Reading an antibody interface with a winged helix-turn-helix domain

The surface this antibody Fv covers runs from a helical face rich in positive charge, across a short loop, to a strand and the acidic loop beyond it. It belongs to an ArnR1-like winged helix-turn-helix domain-containing protein found in metagenomes. All structures and outcomes here are computed, and none has been tested by experiment.

Target sequence: MPLRDGAAIRRERLQMIVEIVRREPGIRVGKIRILMAMRTGLTKKRVSEYVKELLEGGLLLVDEVGHFKVV

Starting design: VH: EVQLVESGGGLVQPGGSLRLSCAASGFTVSDYIMHWVRQAPGKGLEWVASINLKGDSTSYADSVKGRFTISADTSKNTAYLQMNSLRAEDTAVYYCARNLFKAEDDDPSLDFGYLKYWGQGTLVTVSS VL: DIQMTQSPSSLSASVGDRVTITCRASQSVGNLLAWYQQKPGKAPKLLIYSASQLASGVPSRFSGSRSGTDFTLTISSLQPEDFATYYCQQAKSTPVTFGQGTKVEIK

This is the structural model for those sequences.
């Protein structure tokens, strides 16, 4: 059984974050970090790096008060 | 209500020094990245420096590195720009600005320098 | 360093006109771009962040969009208070860089 490659794992983690935000529009980054850490064991820093990628790419938006939503 | 008030501008000879202050109200300066941006007469905007107190970091434009120092005093809720070895090309209106998003370690919104609140600026003239 | 090039440098327009200003980044910044309005003797005002997000208190006639490294600020129906200089600014990396500005003048 082949090992999962790093790109597939990365894509899965990005999709998890998008789904977390889709299920709770207006969620704040602190709760995103907690949920991802519980589900994946990722550090706070690693989760934030994924969130930054999604914001840069335009797949997530954050408003001036820190509430996230899916595009 | 967020307010930023710059002070300390004036006329100074080349090689001189000046300290600008940015008194903040309506928020705590340690919670946000603070920036200095300058604008020479008739010219565009030029970023000068930023300070992230939570992240214990500062950054500077190449044109001012080694001459300018950004700092803040949380007890006075004030950011500062110490300007040494001033040159004629440093002549500008100096604005302080607060980042849109709160500063947090690892928070990706903190890496985005969008300048939401600005002071009205203080003029620095470097002339013989 | 990421250079931001605006066009046009200036334009003349009448109240009610649709105005379009463009900004090109020298390398990809994703959606990490802001637009500012500045009137003479005043500080800049944030209009748009994240390429297309309208800042609070900004009228809905302002909008922003991205195509690759090209960014557009649009004013759908120019009002008297919109005569100003507009700046783009990339928010991806330090040094923070601005475009050179676009002056919108009354025709």
């Amino acid at each position: 059984m082949p090992l999962r490659d790093g790109a597939a794992i990365r894509r899965e983690r990005l999709q998890m974050i998008v789904e977390i935000v889709r299920r709770e529009p207006g969620i704040r980054v602190g709760k995103i970090r907690i949920l991802m850490a519980m589900r994946t064991g990722l550090t706070k820093k690693r989760v934030s790096e994924y969130v930054k990628e999604l914001l840069e790419g335009g797949l997530l938006l954050v408003d001036e008060v820190g509430h996230f939503k899916v595009v | 209500e967020v307010q930023l008030v710059e002070s300390g501008g004036g006329l100074v000879q080349p090689g001189g020094s000046l300290r600008l202050s940015c008194a903040a109200s309506g928020f705590t300066v340690s919670d946000y990245i603070m920036h200095w941006v300058r604008q020479a007469p008739g010219k565009g905007l030029e970023w000068v420096a930023s300070i992230n107190l939570k992240g214990d970091s500062t950054s500077y434009a190449d044109s001012v590195k080694g001459r300018f120092t950004i700092s803040a005093d949380t007890s006075k809720n004030t950011a500062y720009l110490q300007m040494n070895s001033l040159r004629a090309e440093d002549t500008a209106v100096y604005y302080c600005a607060r980042n849109l998003f709160k500063a947090e370690d690892d928070d990706p919104s903190l890496d985005f320098g969008y300048l939401k609140y600005w002071g009205q600026g203080t003029l620095v003239t470097v002339s013989s | 360093d990421i250079q931001m090039t605006q066009s046009p440098s200036s334009l003349s327009a009448s109240v009610g006109d649709r105005v379009t200003i463009t900004c090109r980044a020298s390398q990809s910044v994703g959606n990490l771009l802001a637009w500012y309005q500045q009137k003479p003797g005043k500080a800049p005002k944030l209009l748009i962040y994240s390429a297309s997000q309208l800042a609070s208190g900004v009228p809905s006639r302002f909008s922003g969009s991205r195509s690759g490294t090209d960014f557009t600020l649009t004013i759908s129906s120019l009002q008297p208070e919109d005569f100003a200089t507009y700046y783009c600014q990339q928010a991806k990396s330090t040094p923070v860089t601005f475009g050179q500005g676009t002056k919108v003048e009354i025709k």

Residues are numbered sequentially along each chain, without an antibody numbering scheme. At the start, CDR-H3 reaches from target R33, S48 and K52 across to V62 and E64, while the light chain meets target E56, L61, V62 and E64. Each round alters the incumbent, the best design so far, and is compared with it.

Round 1. Heavy-chain D111 forms a salt bridge with target K52, and light-chain S56 hydrogen-bonds to target E64 through both backbone and side chain. If we swap in heavy-chain D111G and light-chain S56A, is the binder predicted to hold on any differently? Result: Yes, it loses much of its hold, and the incumbent stays. The model finds no reliable binding arrangement. Losing a charge pair and a hydroxyl may be responsible, as may glycine loosening CDR-H3, but the two substitutions cannot be judged separately.

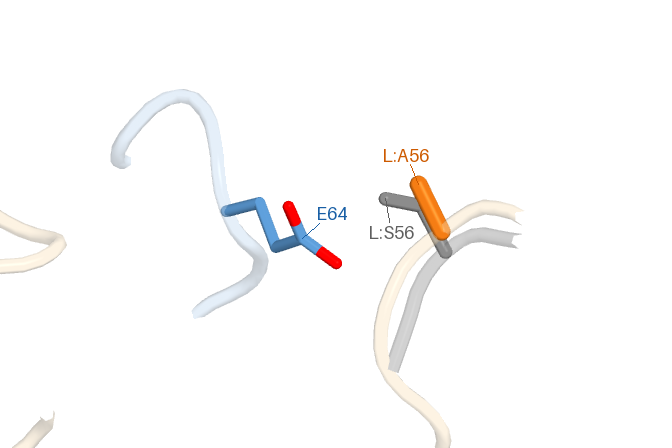
Light-chain S56A beside target E64, with the old side chain gray, the new one orange and the target's residues blue. The close-ups each come from a single predicted structure, whose polar contacts are dashed; only those that persist from model to model count as bonds in the text.

Round 2. Light-chain Y49, a framework residue, rests against target E64 and hydrogen-bonds to the backbone of V62 and E64. What does Y49G do to predicted affinity? Result: It lowers it sharply and is dropped. The binder no longer settles into a dependable position. Glycine removes both ring and hydroxyl, probably leaving a gap beside the target's strand.

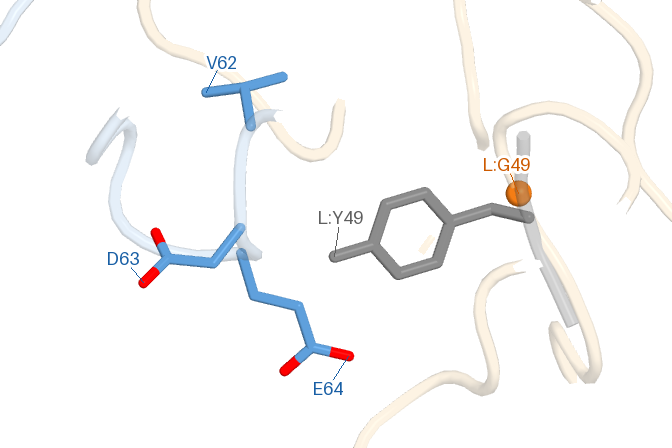
Light-chain Y49G with target V62, D63 and E64.

Round 3. Light-chain L54, in CDR-L2, only grazes target E64. Is L54D tolerated without loss of predicted affinity? Result: Yes, affinity even improves, and this design becomes the incumbent. The aspartate is just as marginal to E64, so the contacts do not explain the gain. An indirect effect on the shape of CDR-L2 is possible.

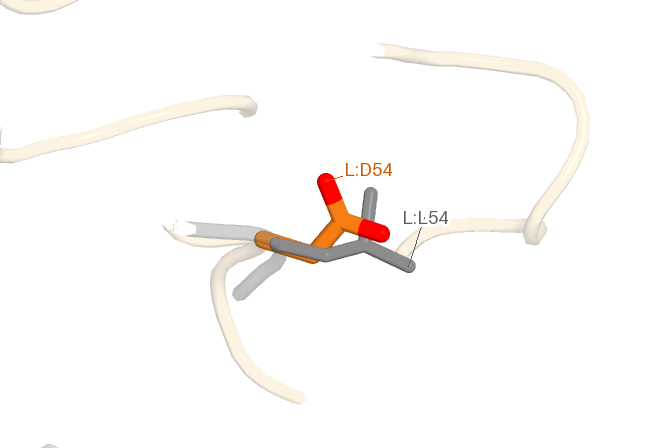
Light-chain L54D, with no target residue near enough to draw.

Round 4. Heavy-chain L100, in CDR-H3, lies against target E64. Does the L100Y variant hold the target any differently in the model? Result: Yes, its modelled grip is far weaker, and leucine stays. No convincing complex emerges. The long, rigid tyrosine may be too large for a space that accommodates an aliphatic side chain.

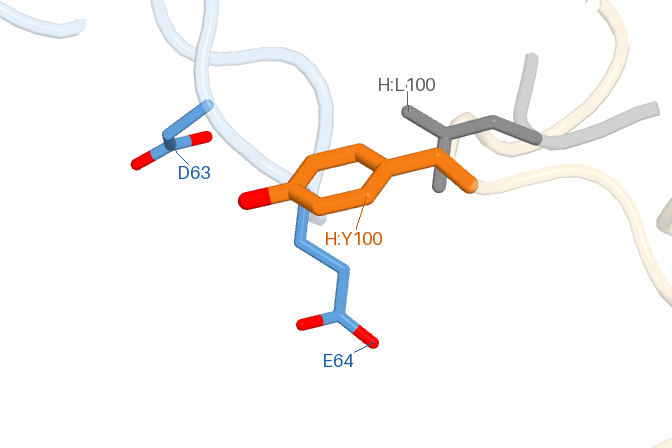
Heavy-chain L100Y with target D63 and E64.

Round 5. Light-chain L32, in CDR-L1, presses against target E56. What does L32N do to computed affinity? Result: It lowers it greatly and is discarded, with no trustworthy bound structure to inspect. Although glutamate ends in a charge, its stem is nonpolar, and leucine probably covers that stem better than a small polar amide can.

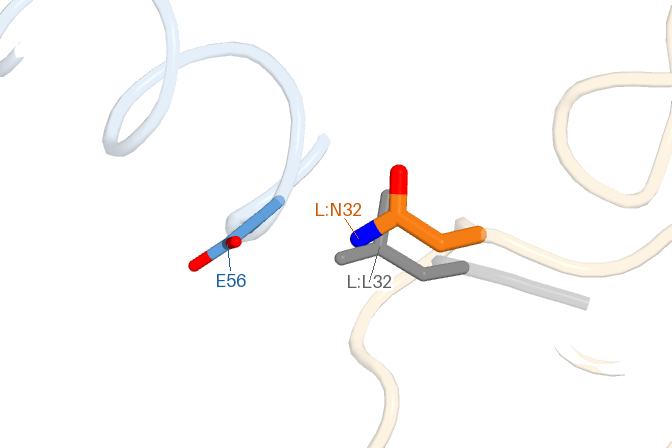
Light-chain L32N beside target E56.

Round 6. Light-chain D54 makes only glancing contact with target E64. Is D54E tolerated without loss of predicted affinity? Result: No, affinity falls, and aspartate is retained. Glutamate still just brushes E64, while light-chain Q53 gains a hydrogen bond to the target V62 backbone. Neither observation accounts for the loss. Since both residues are acidic, side-chain length appears to matter here.

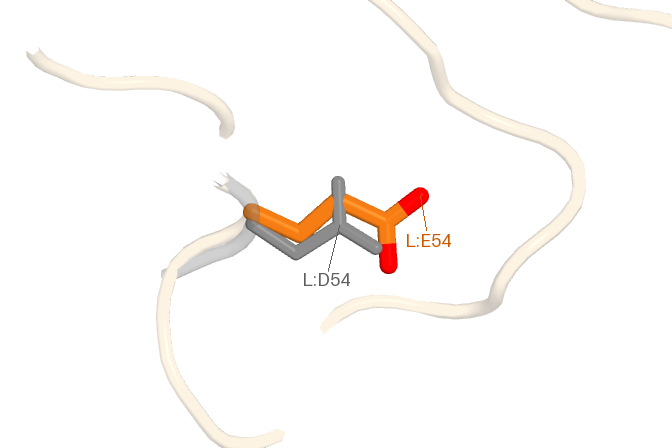
Light-chain D54E, with no target residue close enough to appear.

Round 7. Heavy-chain E104, in CDR-H3, makes a salt bridge with target R33 in the incumbent. If we swap in E104P, is the binder expected to hold on differently? Result: Not really; the predicted hold is about the same, so the incumbent stands. Proline has no lasting contact with the target, and light-chain Q53 again picks up a hydrogen bond to the V62 backbone. This particular salt bridge seems dispensable, perhaps because neighboring aspartates also offer negative charge.

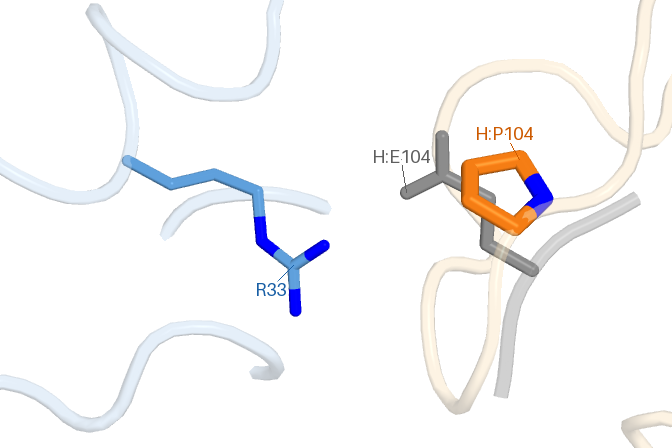
Heavy-chain E104P beside target R33.

Round 8. Heavy-chain S109 sits against target S48 and V51, and light-chain N31 shares a backbone-to-backbone hydrogen bond with target E56. What do heavy-chain S109P and light-chain N31F together do to predicted affinity? Result: They raise it, and both enter the incumbent. Proline keeps the serine's contacts and adds target V29. Phenylalanine keeps the backbone bond and also lies over target G57 and G58. Meanwhile heavy-chain D105 gains salt bridges to target R33 and K44, and heavy-chain D107 gives up its R33 salt bridge and an S48 hydrogen bond but meets K45. Proline plausibly suits the valines and stiffens the loop, and glycines let a ring approach closely, but neither substitution can claim the gain alone.

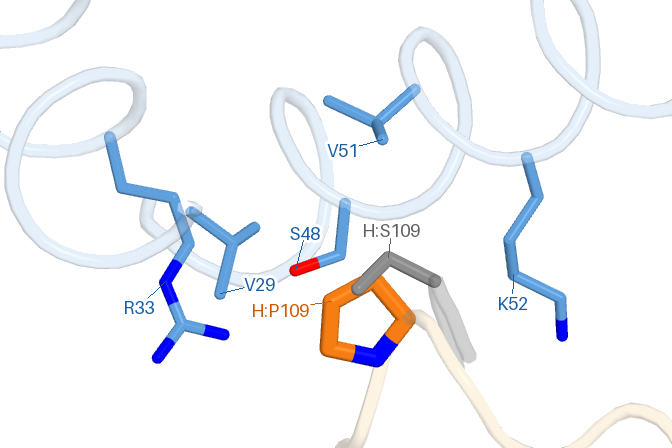
Heavy-chain S109P with target V29, R33, S48, V51 and K52.

Round 9. Light-chain S56, in CDR-L2, bonds to target E64 through its backbone and its hydroxyl. Is S56Y tolerated without loss of modelled affinity? Result: Yes, with affinity essentially unchanged, though it is not adopted. The backbone bond survives, while the side-chain bond and the salt bridge from heavy-chain D105 to target K44 disappear. The serine hydroxyl thus looks optional, which casts suspicion on heavy-chain D111G in round 1 without proving it responsible.

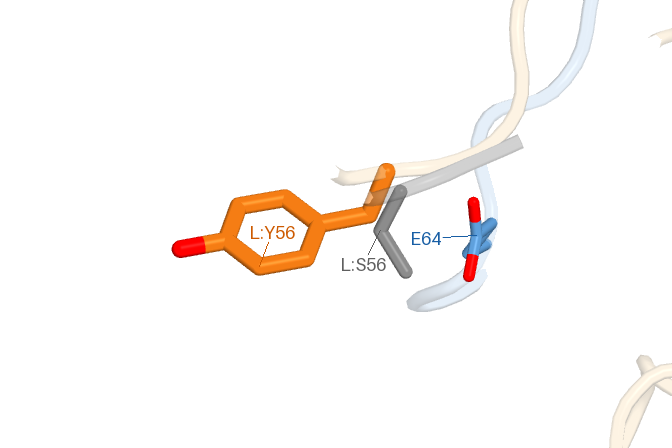
Light-chain S56Y beside target E64.

Round 10. Light-chain F31 bonds to the target E56 backbone and covers G57 and G58, while light-chain Q53 leans on target L61. With F31S and Q53V swapped in, does the predicted hold change? Result: Yes, it weakens greatly, and neither is kept. Serine retains the backbone bond but leaves both glycines, and valine still touches L61. Heavy-chain D105 also loses its salt bridges to target R33 and K44, and heavy-chain P109 leaves V29. Uncovering the glycines is a plausible cause, although Q53V may contribute.

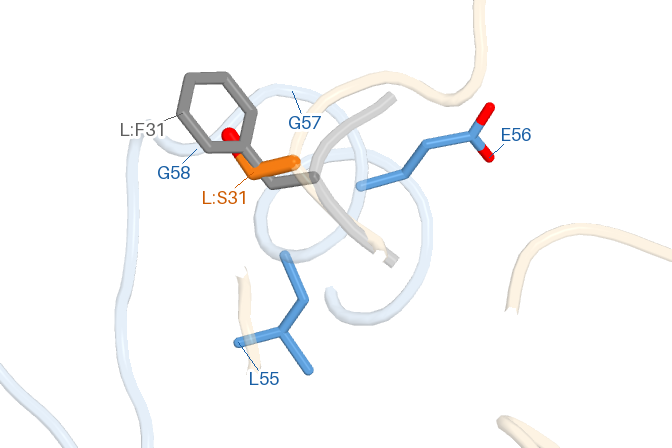
Light-chain F31S with target L55, E56, G57 and G58.

Round 11. Light-chain F31 spans target E56 to G58, and its neighbor L32 rests on E56. What do F31L and L32I do to expected affinity? Result: They lower it, leaving the incumbent in place. Leucine at 31 keeps the backbone bond and G58 but loses G57. Isoleucine at 32 still meets E56, which heavy-chain F112 now touches too. Both positions remain hydrophobic, so altered shape is the likely problem, at either or both.

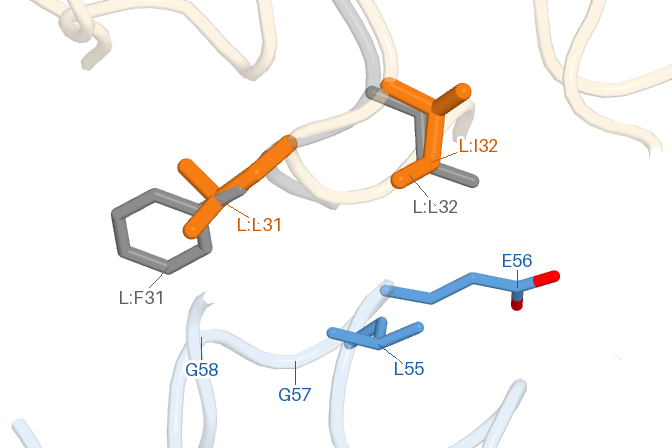
Light-chain F31L and L32I with target L55, E56, G57 and G58.

Round 12. Heavy-chain P108, in CDR-H3, now only skims target K52. Is P108S tolerated without loss of predicted affinity? Result: Yes, and affinity improves, making this the new incumbent. Serine has just a faint contact with target R33, but heavy-chain D106 gains a salt bridge to target K44, and heavy-chain D107 settles against the same lysine. Removing one of two adjacent prolines may free the acidic stretch to fit the basic surface.

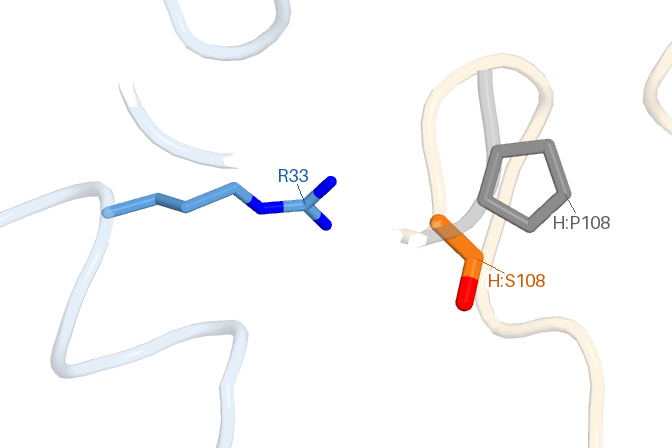
Heavy-chain P108S beside target R33.

Round 13. Heavy-chain L100 contacts target E64, and light-chain F31 bonds to the target E56 backbone while covering G57 and G58. If we swap in heavy-chain L100I and light-chain F31Y, does the computed hold differ? Result: Not really; it is much as before, and the incumbent remains. Both new residues reproduce the old contacts. Unless opposing effects cancel, position 100 accepts another aliphatic residue of the same size, and position 31 has room for a hydroxyl on its ring.

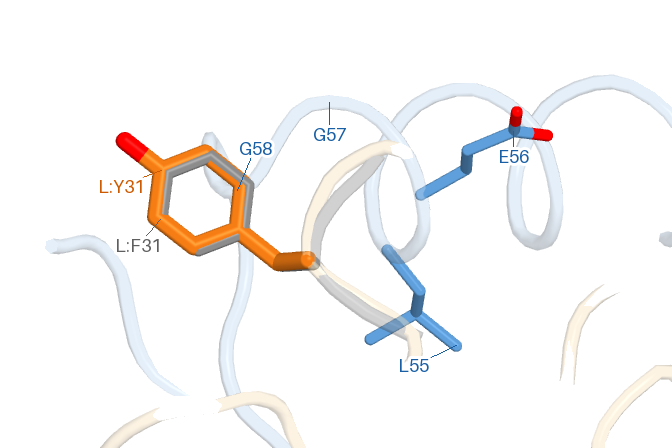
Light-chain F31Y with target L55, E56, G57 and G58.

Round 14. Light-chain F31 lays its ring over target G57 and G58, next to its backbone bond with E56. What does F31I alone do to predicted affinity? Result: Nothing meaningful; affinity holds steady, and phenylalanine stays. Isoleucine keeps the backbone bond and G58 but loses G57, and light-chain Y49 loses its hydrogen bond to target V62. Neither an aromatic ring at 31 nor the G57 contact therefore seems essential. That points tentatively to L32I in round 11, although leucine and isoleucine need not behave alike at 31.

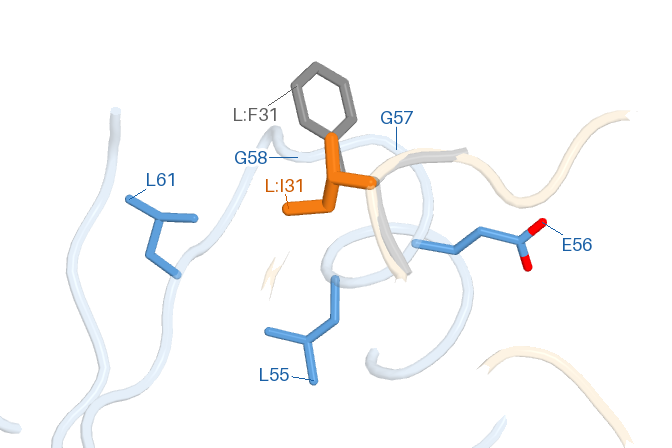
Light-chain F31I with target L55, E56, G57, G58 and L61.

Round 15. Light-chain Y49 hydrogen-bonds to the target V62 backbone and lies against E64. Is Y49L tolerated without loss of computed affinity? Result: No, the predicted loss is large, and tyrosine is kept. Leucine touches target V62, D63 and E64 but cannot make the hydrogen bond. In the heavy chain, D105 loses its salt bridge to target R33, D106 its bridge to K44, and D107 its backbone bond to R33. Because the V62 bond vanished harmlessly in round 14, tyrosine's size and flat shape probably matter too, perhaps by positioning the whole binder.

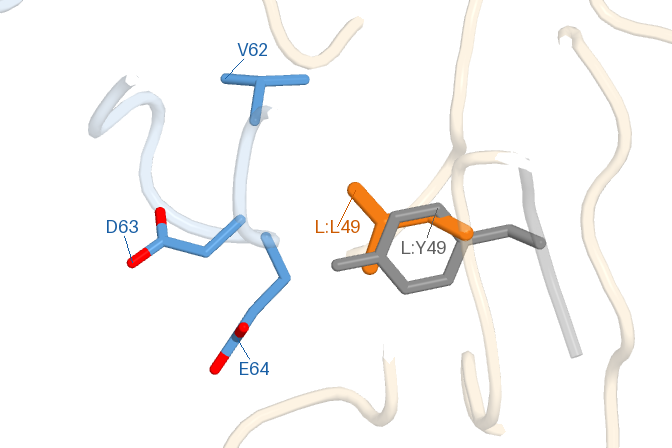
Light-chain Y49L with target V62, D63 and E64.

Round 16. Heavy-chain F101, in CDR-H3, rests on target V62. Does the F101S variant hold on any differently in the prediction? Result: Yes, its modelled hold is far weaker, and it is set aside. Serine leaves V62 and scarcely reaches target D63 and E64. Heavy-chain D106 and D111 lose their salt bridges to target K44 and K52, and heavy-chain D107 loses a backbone bond to S48. The ring likely serves as a hydrophobic anchor that steadies the rest of CDR-H3.

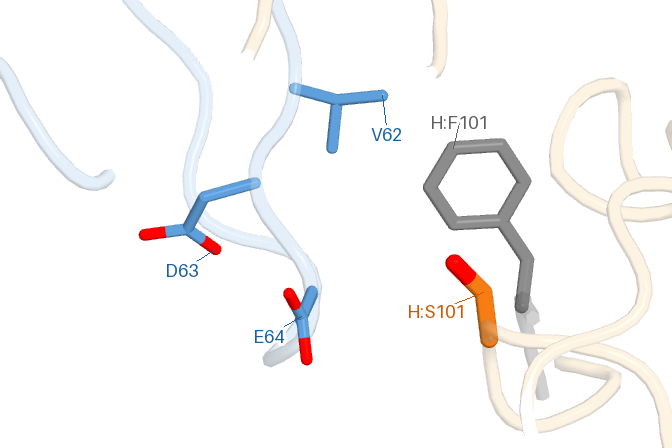
Heavy-chain F101S with target V62, D63 and E64.

The best design overall is the incumbent from round 12, carrying heavy-chain P108S and S109P and light-chain N31F and L54D. It is predicted to bind far better than the starting design, and its interface is modelled with confidence.

Final design: VH: EVQLVESGGGLVQPGGSLRLSCAASGFTVSDYIMHWVRQAPGKGLEWVASINLKGDSTSYADSVKGRFTISADTSKNTAYLQMNSLRAEDTAVYYCARNLFKAEDDDSPLDFGYLKYWGQGTLVTVSS VL: DIQMTQSPSSLSASVGDRVTITCRASQSVGFLLAWYQQKPGKAPKLLIYSASQDASGVPSRFSGSRSGTDFTLTISSLQPEDFATYYCQQAKSTPVTFGQGTKVEIK

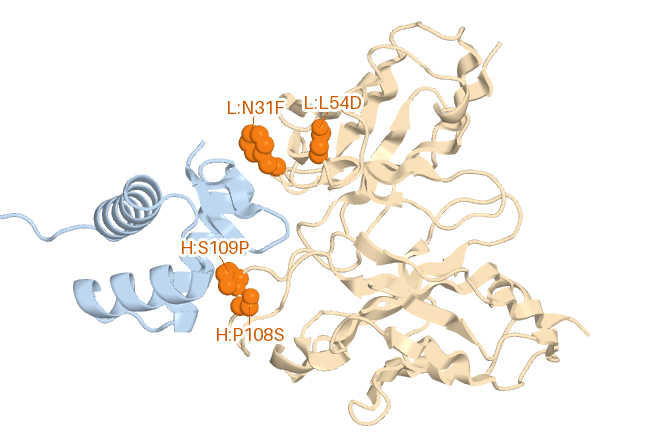
The whole final complex, with the target pale blue, the binder pale orange and the side chains that differ from the start shown as orange spheres.

What does this target want from a binder? Along target V62 to E64, the predictions favor large rings at heavy-chain 101 (phenylalanine) and light-chain 49 (tyrosine), with leucine or probably isoleucine at heavy-chain 100. Heavy-chain K116 pairs with target E64, though it was never varied. Around target E56 to G58, they favor leucine at light-chain 32 and a sizeable hydrophobic or aromatic residue at light-chain 31, whose backbone bonds to E56.

On the helical face, the favored design offers acidic side chains: heavy-chain D105 and D106 toward target R33 and K44, and heavy-chain D111 toward K52. Serine at heavy-chain 108 precedes a proline at 109 that meets target V29 and V51. At the margin, aspartate is preferred at light-chain 54 for reasons the contacts leave unclear, while light-chain 56 and heavy-chain 104 each tolerate a very different residue.

The predictions argue against shrinking either anchoring ring, placing tyrosine at heavy-chain 100, putting asparagine at light-chain 32 or lengthening light-chain D54 to glutamate. Removing the heavy-chain D111 charge or placing serine at light-chain 31 also looks risky, though each was tried only alongside another substitution.